Q: The target is PTS sugar transporter subunit IIA from Pectinatus, possibly one domain of it: MIYKKNFTSSVNIFMGLKSVDKVTAITQAGRYLVDGGFVKFDYIDSMVQRENLRSTYIGKGIAISHGMPGSEVFVHKTGICILQFPEGVDYEREKAYLVIGLAINPNDNNIFFSKLSDISEDSMLLKKLFITNDKHFFYSMFGQNFREKMK

The starting minibinder is: SAEERARVGYQDQLFRLSFRGPRIKRRGDDATALLAEARALEAKLRDSKDPAEQALYRFVRKFLYDFLND

Predicted structure:
Amino acid sequence: MIYKKNFTSSVNIFMGLKSVDKVTAITQAGRYLVDGGFVKFDYIDSMVQRENLRSTYIGKGIAISHGMPGSEVFVHKTGICILQFPEGVDYEREKAYLVIGLAINPNDNNIFFSKLSDISEDSMLLKKLFITNDKHFFYSMFGQNFREKMK
Amino acid sequence: SAEERARVGYQDQLFRLSFRGPRIKRRGDDATALLAEARALEAKLRDSKDPAEQALYRFVRKFLYDFLND
């Protein structure tokens, strides 16, 4: 069963997704950003173009799919969607278990990189996030002001 | 194109700074190298006429402001 849940106006989490190819995963992340009102439709093609020039896989089972430099003209407001693929999506010789669609409005404050940096330092936490069916656990990692509580 | 690849490189550098900054701040580590890298990227982008590079410039400036005032 695919879980599709909106936690906040800026973060959408989709768990238990069936594995697809990389371009399909990126396109779906982009469609979720469009449906959430974060970006114009044009942003999707920019995300695919960006991956084709140099992969947005950042290691440790995570890809942060975003648009080309200059694609912020397509961004209405900062938005994040997190797609969980428990069986992974092939990124060259690696697998991404989290494909994260990212749109940043340059005028917004955002703490996503801080939250992701904190989570990525805990390999056991990451591995749990890749396979968990516990949506409340997943929400607690991304749907809260994680950094503010950690200060 | 070569220009597009260069801009992607700047974007990647900015993302790496955005990951490193919060960690350095949290740990109280020496920020000299981080700030030097961010200032170099800022200087590289400051006078560009390219709209995409100007957007990256604004992101670098915001990163520096947030880091220094955190």
């Amino acid at each position: 069963m695919i879980y599709k849940k909106n936690f906040t106006s800026s973060v959408n989490i989709f768990m238990g997704l069936k594995s697809v190819d990389k371009v399909t995963a990126i396109t779906q992340a982009g469609r979720y950003l469009v449906d959430g009102g974060f970006v114009k439709f044009d942003y999707i093609d920019s995300m695919v173009q960006r991956e084709n020039l140099r992969s947005t896989y950042i290691g440790k089972g995570i890809a942060i799919s975003h648009g080309m430099p200059g694609s912020e003209v397509f961004v209405h407001k900062t938005g994040i969607c997190i797609l969980q693929f428990p069986e992974g999506v092939d990124y060259e010789r690696e697998k991404a278990y989290l494909v994260i669609g990212l749109a940043i409005n340059p005028n917004d404050n955002n703490i996503f990189f801080s939250k992701l940096s904190d989570i990525s330092e805990d390999s056991m936490l990451l591995k749990k996030l890749f396979i968990t069916n516990d949506k409340h656990f997943f929400y607690s990692m991304f749907g809260q002001n994680f950094r503010e509580k950690m200060k | 194109s070569a220009e597009e690849r260069a801009r992607v490189g700047y974007q990647d550098q900015l993302f790496r700074l955005s990951f490193r900054g919060p960690r350095i701040k949290r740990r109280g580590d020496d920020a000299t190298a981080l700030l030097a890298e961010a200032r170099a990227l800022e200087a590289k982008l400051r006078d560009s006429k390219d709209p995409a590079e100007q957007a990256l410039y604004r992101f670098v400036r915001k990163f520096l402001y947030d880091f220094l005032n955190d």

A: All structures and binding effects here are computed predictions, with no experimental measurements behind them.

Q: The first round changes the binder's R to M at position 23 and A to D at 55. R23 forms a salt bridge with target E121, and A55 rests against target E72. Does this reduce binding?

A: Yes, predicted binding drops, so the start remains the parent, the design on which changes are made. M23 touches E121 without pairing charges, while D55 meets target P106 and puts an acid beside E72. Repulsion there is a plausible cost, though the two changes aren't separated.

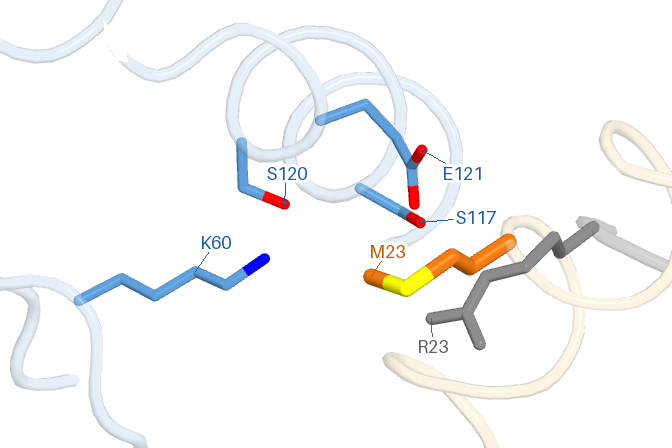
R to M at binder position 23 near target S117 and E121, with the old side chain gray, the new one orange and target residues blue. Each close-up shows one of several predicted models, with close polar atoms joined by dashes; only those that persist from model to model count as bonds in the text.

Q: Next come F to I at 19 and K to Y at 62. F19 lies against target I58, I64, F113 and L116, and K62 hydrogen-bonds to target N109. Could this boost binding?

A: No, predicted binding stays about level, and the parent stands. I19 loses I58 and I64 but keeps F113, L116 and a backbone hydrogen bond to target S117. Y62 bonds to target N107 instead. Position 19 seems not to need a ring.

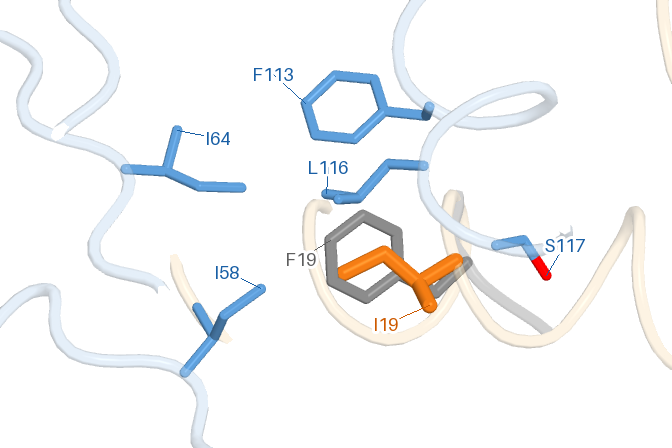
F to I at 19, among target I58, I64, F113 and L116.

Q: Now Q to K at 11, R to L at 26 and F to S at 59. Q11 hydrogen-bonds to target R50, H66 and the G67 backbone. R26 pairs with target D118 and E121, and F59 covers target I104 and P106. Does this undermine what the parent does well?

A: Yes, severely in the prediction, which finds no reliable binding arrangement. Lysine cannot accept a hydrogen bond from R50, leucine cannot form salt bridges, and serine covers little surface. Any of these could be responsible.

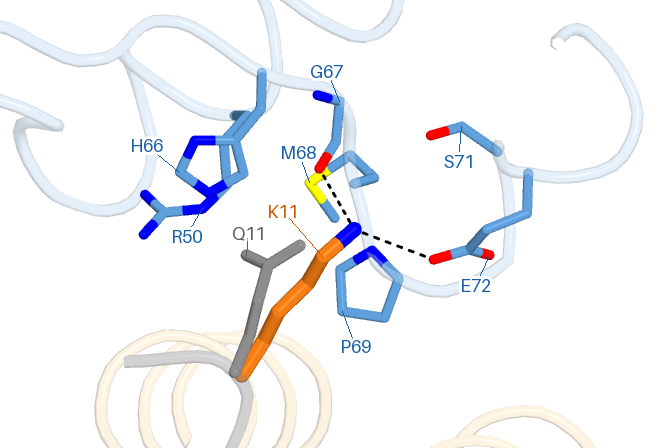
Q to K at 11, near target R50, H66 and G67.

Q: Take F to L at 19, beside target F113 and L116, with F to H at 59, over target I104 and P106. Could these give a tighter hold?

A: Yes, the modelled hold is tighter, and both enter the parent. L19 keeps F113, L116 and the S117 bond. H59 retains its neighbours and adds a hydrogen bond to target E72. A ring that can also bond may suit this partly polar spot, though leucine could share the credit.

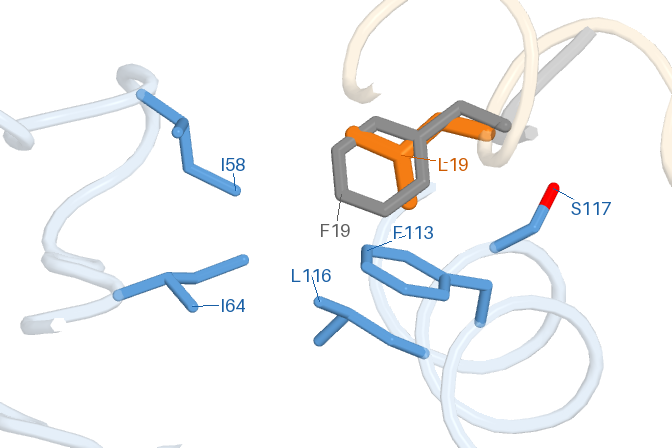
F to L at 19, with target F113, L116 and S117.

Q: The first helix now takes R to I at 7, S to Q at 18 and R to K at 23. The old residues contact target P69, F113 and E121 respectively. Is complex formation favoured or disfavoured?

A: Favoured, by the prediction, and all three carry forward. Each keeps its partner, although K23 makes no salt bridge here, and binder E4 gains a hydrogen bond to target Q49. Isoleucine may suit the nonpolar proline ring, but no single change can claim the gain.

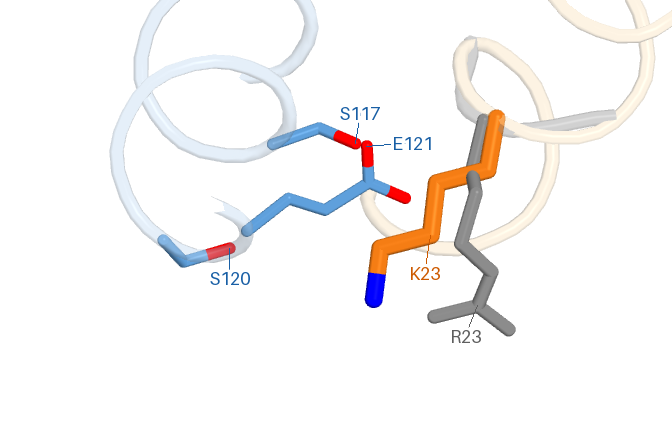
R to K at 23, near target S117 and E121.

Q: Binder F15 sits among target I58, I64, H66, L102 and F113, with L19 nearby on F113 and L116. What happens to binding with F to W at 15 and L to H at 19?

A: It likely falls sharply, as no dependable complex emerges. Tryptophan may be too bulky, or histidine too polar for this largely hydrophobic patch.

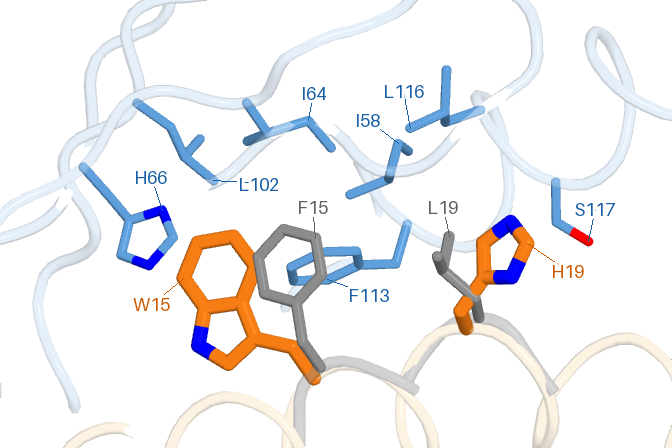
F to W at 15 and L to H at 19, by target I58, I64, H66, F113 and L116.

Q: Then G to A at 9 and K to R at 62. G9 only grazes target R54, and K62 bonds to target N109. Does this reduce binding?

A: No, predicted binding holds, and neither change is kept. A9 stays peripheral, while R62 bonds to the backbone of target N107 and D108, apparently an even trade.

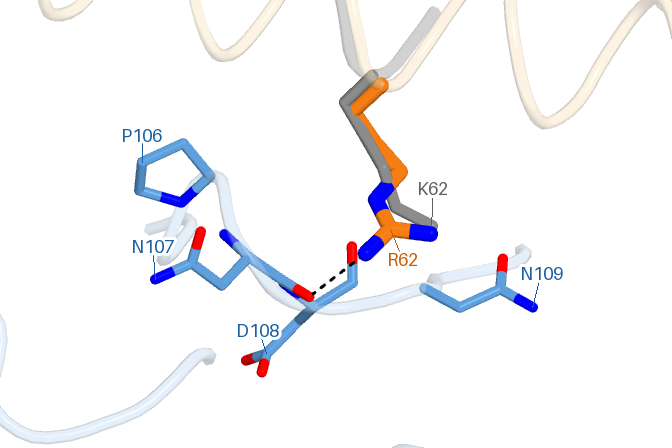
K to R at 62, beside the target loop from P106 to N109.

Q: Could Q to H at 11 and K to N at 23 boost binding? Q11 bonds to target R50 and G67, and K23 leans on target E121.

A: No, they likely reduce it greatly. H11 still touches target P69 but loses both hydrogen bonds. N23 bonds to target S117 and E121, yet binder R26 loses its salt bridge to E121. The rigid histidine probably cannot reproduce glutamine's bonding geometry.

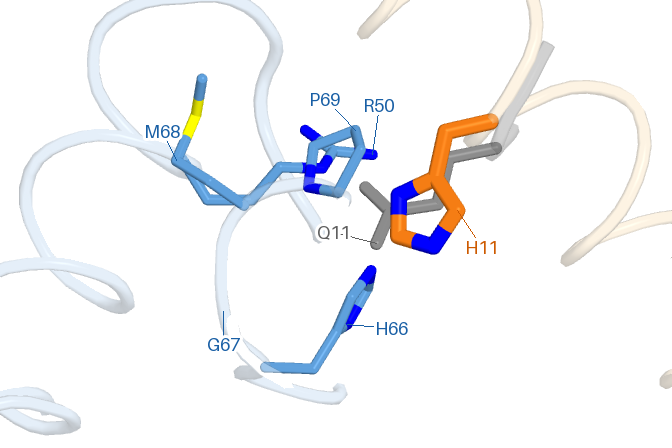
Q to H at 11, with target R50, G67 and P69.

Q: This round pairs R to H at 5 with K to R at 62. R5 just brushes target L53, and K62 bonds to N109. Does it undermine the parent?

A: No, it keeps pace in the prediction, without replacing the parent. H5 remains marginal. R62 reaches target Y3 and P106 and bonds to the backbone of K4 and N107, so extra contacts need not mean a better design.

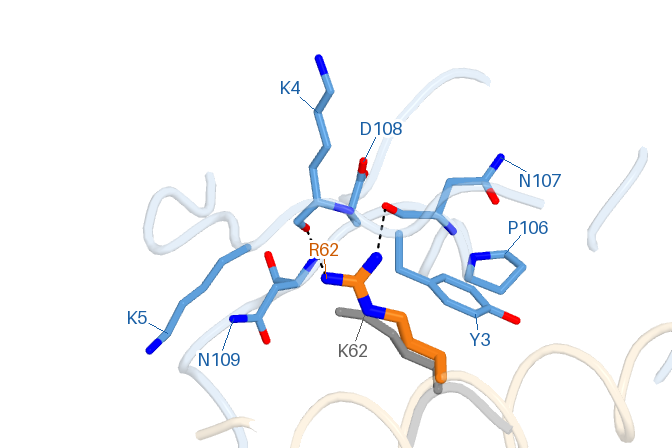
K to R at 62, near target Y3, K4, P106 and N107.

Q: Consider E to D at 4 and Q to K at 11. E4 bonds to target Q49 and touches L53, while Q11 bonds to R50 and G67. Could the hold tighten?

A: No, the expected hold is far looser, with no trustworthy placement of the binder. Lysine again brings positive charge toward R50, a likely problem, though the shorter acid at 4 may also hurt.

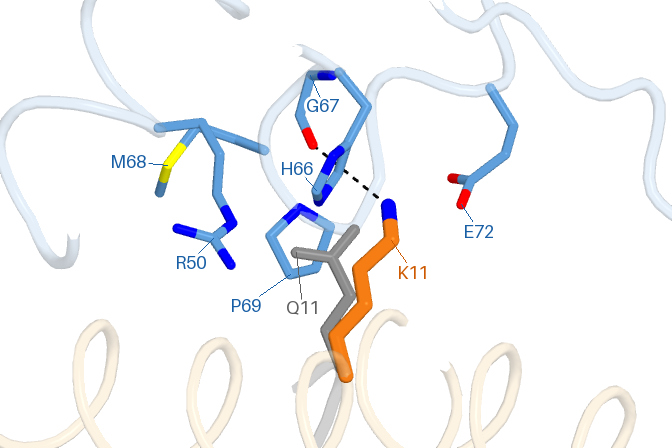
Q to K at 11, by target R50, G67 and P69.

Q: What about Q to H at 11, the partner of target R50 and G67, with L to D at 19, which rests on target F113 and L116? Is the complex favoured?

A: It is strongly disfavoured in the prediction, and no arrangement is convincing. Besides losing glutamine, the binder would press a charge against hydrophobic side chains, which is probably costly.

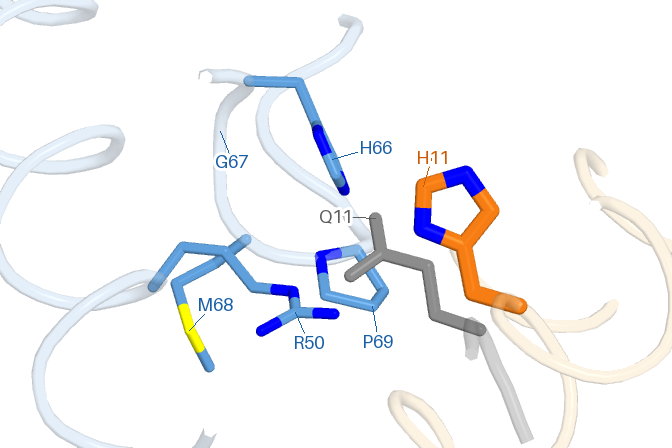
Q to H at 11, near target R50, H66 and G67.

Q: Binder D12 forms salt bridges with target R50 and R54, as R26 does with D118 and E121. What happens with D to F at 12 and R to Q at 26?

A: Binding likely goes down steeply, and the binder finds no clear seat. Both changes remove a charge that complements the target, which may leave the helix unanchored at two places.

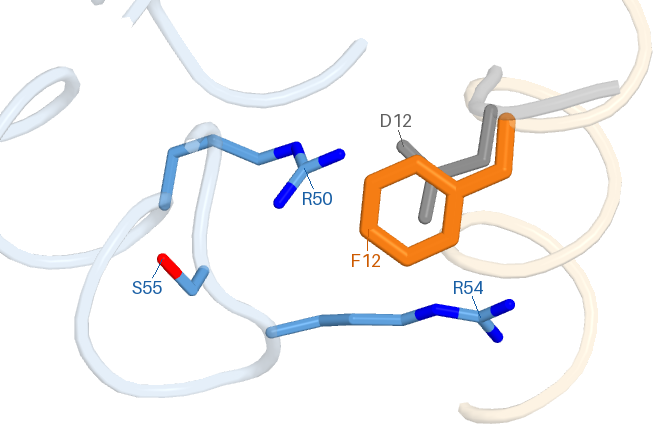
D to F at 12, laid onto the parent's pose, with target R50 and R54.

Q: On the third helix come A to D at 52 and A to W at 55. A52 touches target P69, and A55 skims G70 and E72. Does this reduce binding?

A: Yes, predicted binding is much weaker. D52 brings its negative charge near E72, and W55 lies against E72 and P106. Binder H59 loses its bond to E72, and binder R58 leaves P106. Repulsion and crowding are both plausible.

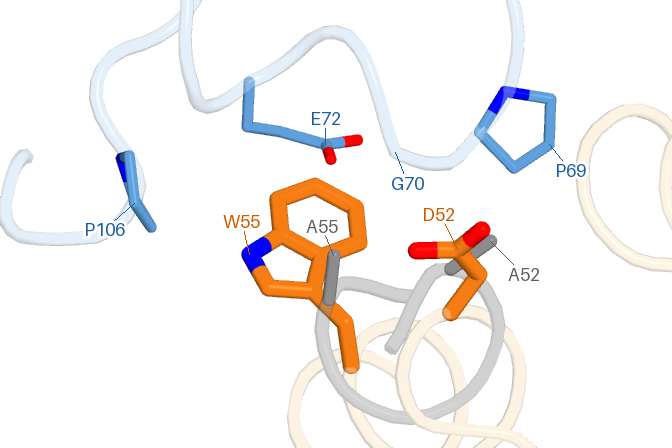
A to D at 52 and A to W at 55, near target P69, E72 and P106.

Q: Could L to F at 19 and A to V at 52 boost binding? L19 contacts target F113, L116 and S117, and A52 contacts P69.

A: No, they likely cut it substantially. F19 reaches target I58 but loses F113 and the S117 bond, V52 adds target G70, and binder R26 loses D118 and its E121 salt bridge. Phenylalanine was accommodated in the start, so valine or the combination may be shifting the binder.

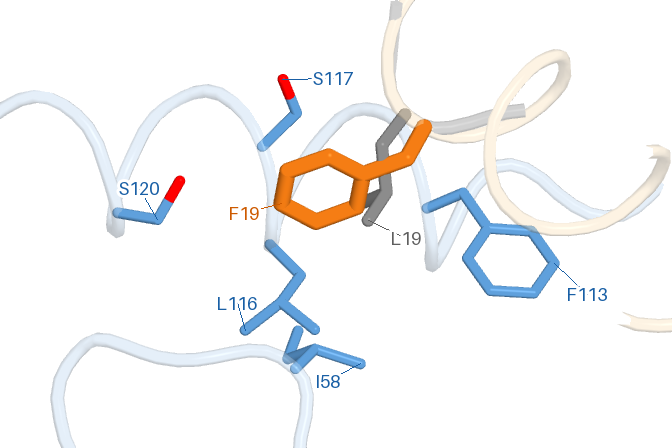
L to F at 19, among target I58, F113, L116 and S117.

Q: Next are E to D at 4 and D to N at 12. E4 contacts target Q49 and L53, and D12 pairs with R50 and R54. Do they undermine the parent?

A: Yes, heavily, according to the prediction. D4 no longer reaches Q49, and N12 makes just a hydrogen bond to R50. Asparagine has nearly aspartate's shape, which suggests charge matters at 12, though the change at 4 clouds that reading.

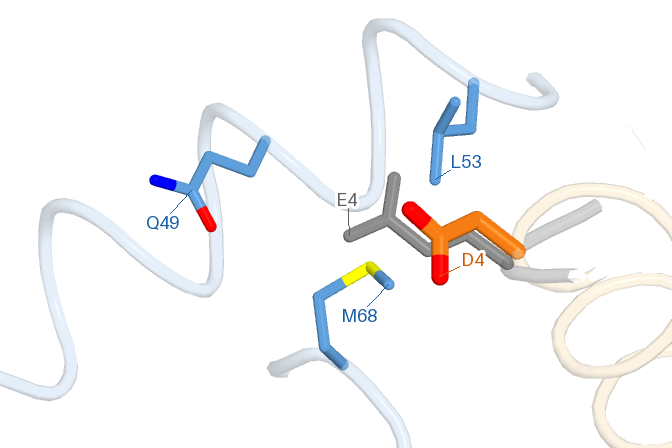
E to D at 4, near target Q49, L53 and M68.

Q: Now F to T at 15 and K to R at 62. F15 nestles among target I58, I64, H66, L102 and F113, and K62 bonds to N109. Could this tighten the hold?

A: Yes, the computed hold is tighter, and this becomes the parent. T15 hardly touches the patch. R62 bonds to the backbone of target K4 and N107 and lies along Y3, P106, D108 and N109, while binder V8 gains L53 and Q11 regains H66. Rounds with R62 came out level before, which points toward threonine or the pairing, but the contacts don't clearly explain the gain.

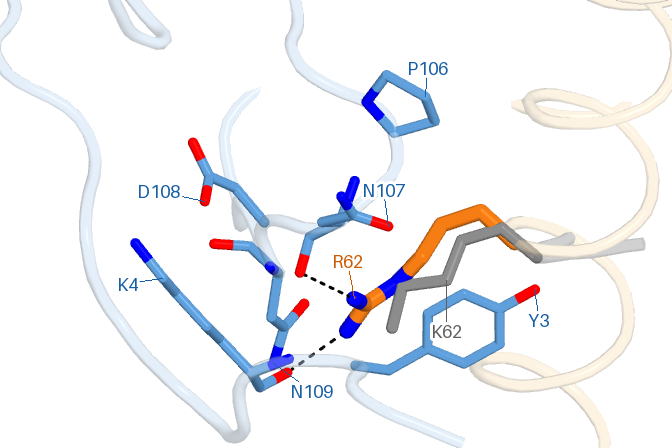
K to R at 62, with target Y3, K4 and P106 to N109.

Q: Which design is best overall?

A: That one, predicted to bind far better than the start, with a confidently modelled interface. It carries I7, T15, Q18, L19, K23, H59 and R62: SAEERAIVGYQDQLTRLQLRGPKIKRRGDDATALLAEARALEAKLRDSKDPAEQALYRHVRRFLYDFLND

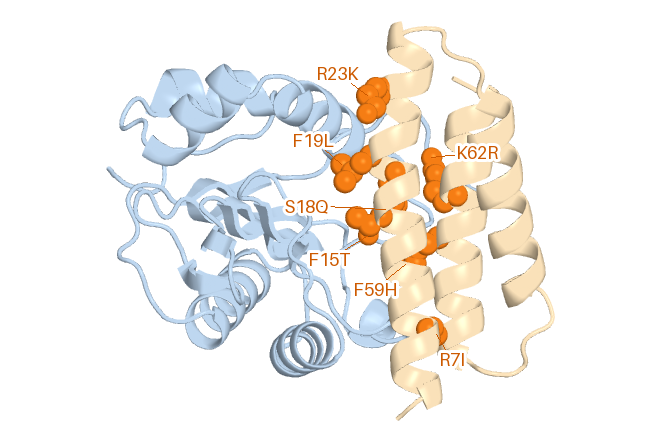
The final complex, target pale blue and binder pale orange, with side chains that differ from the start as orange spheres.

Q: What does this target want from a binder?

A: The predictions favour glutamine at binder position 11, bonding to target R50 and G67, and an acid at 12 facing R50 and R54. Farther along, they favour positive side chains at 23, 26 and 27 near target D118 and E121. Leucine suits 19, against F113 and L116, while 15 need not be large. The best design also has isoleucine at 7 on P69, histidine at 59 between E72 and P106, and arginine at 62 along the N107 loop.

They disfavour replacing Q11, D12 or R26, shortening E4, putting polar residues at 19, and adding acid or bulk at 52 and 55 near target E72. Changes always came in groups, so each preference is an inference.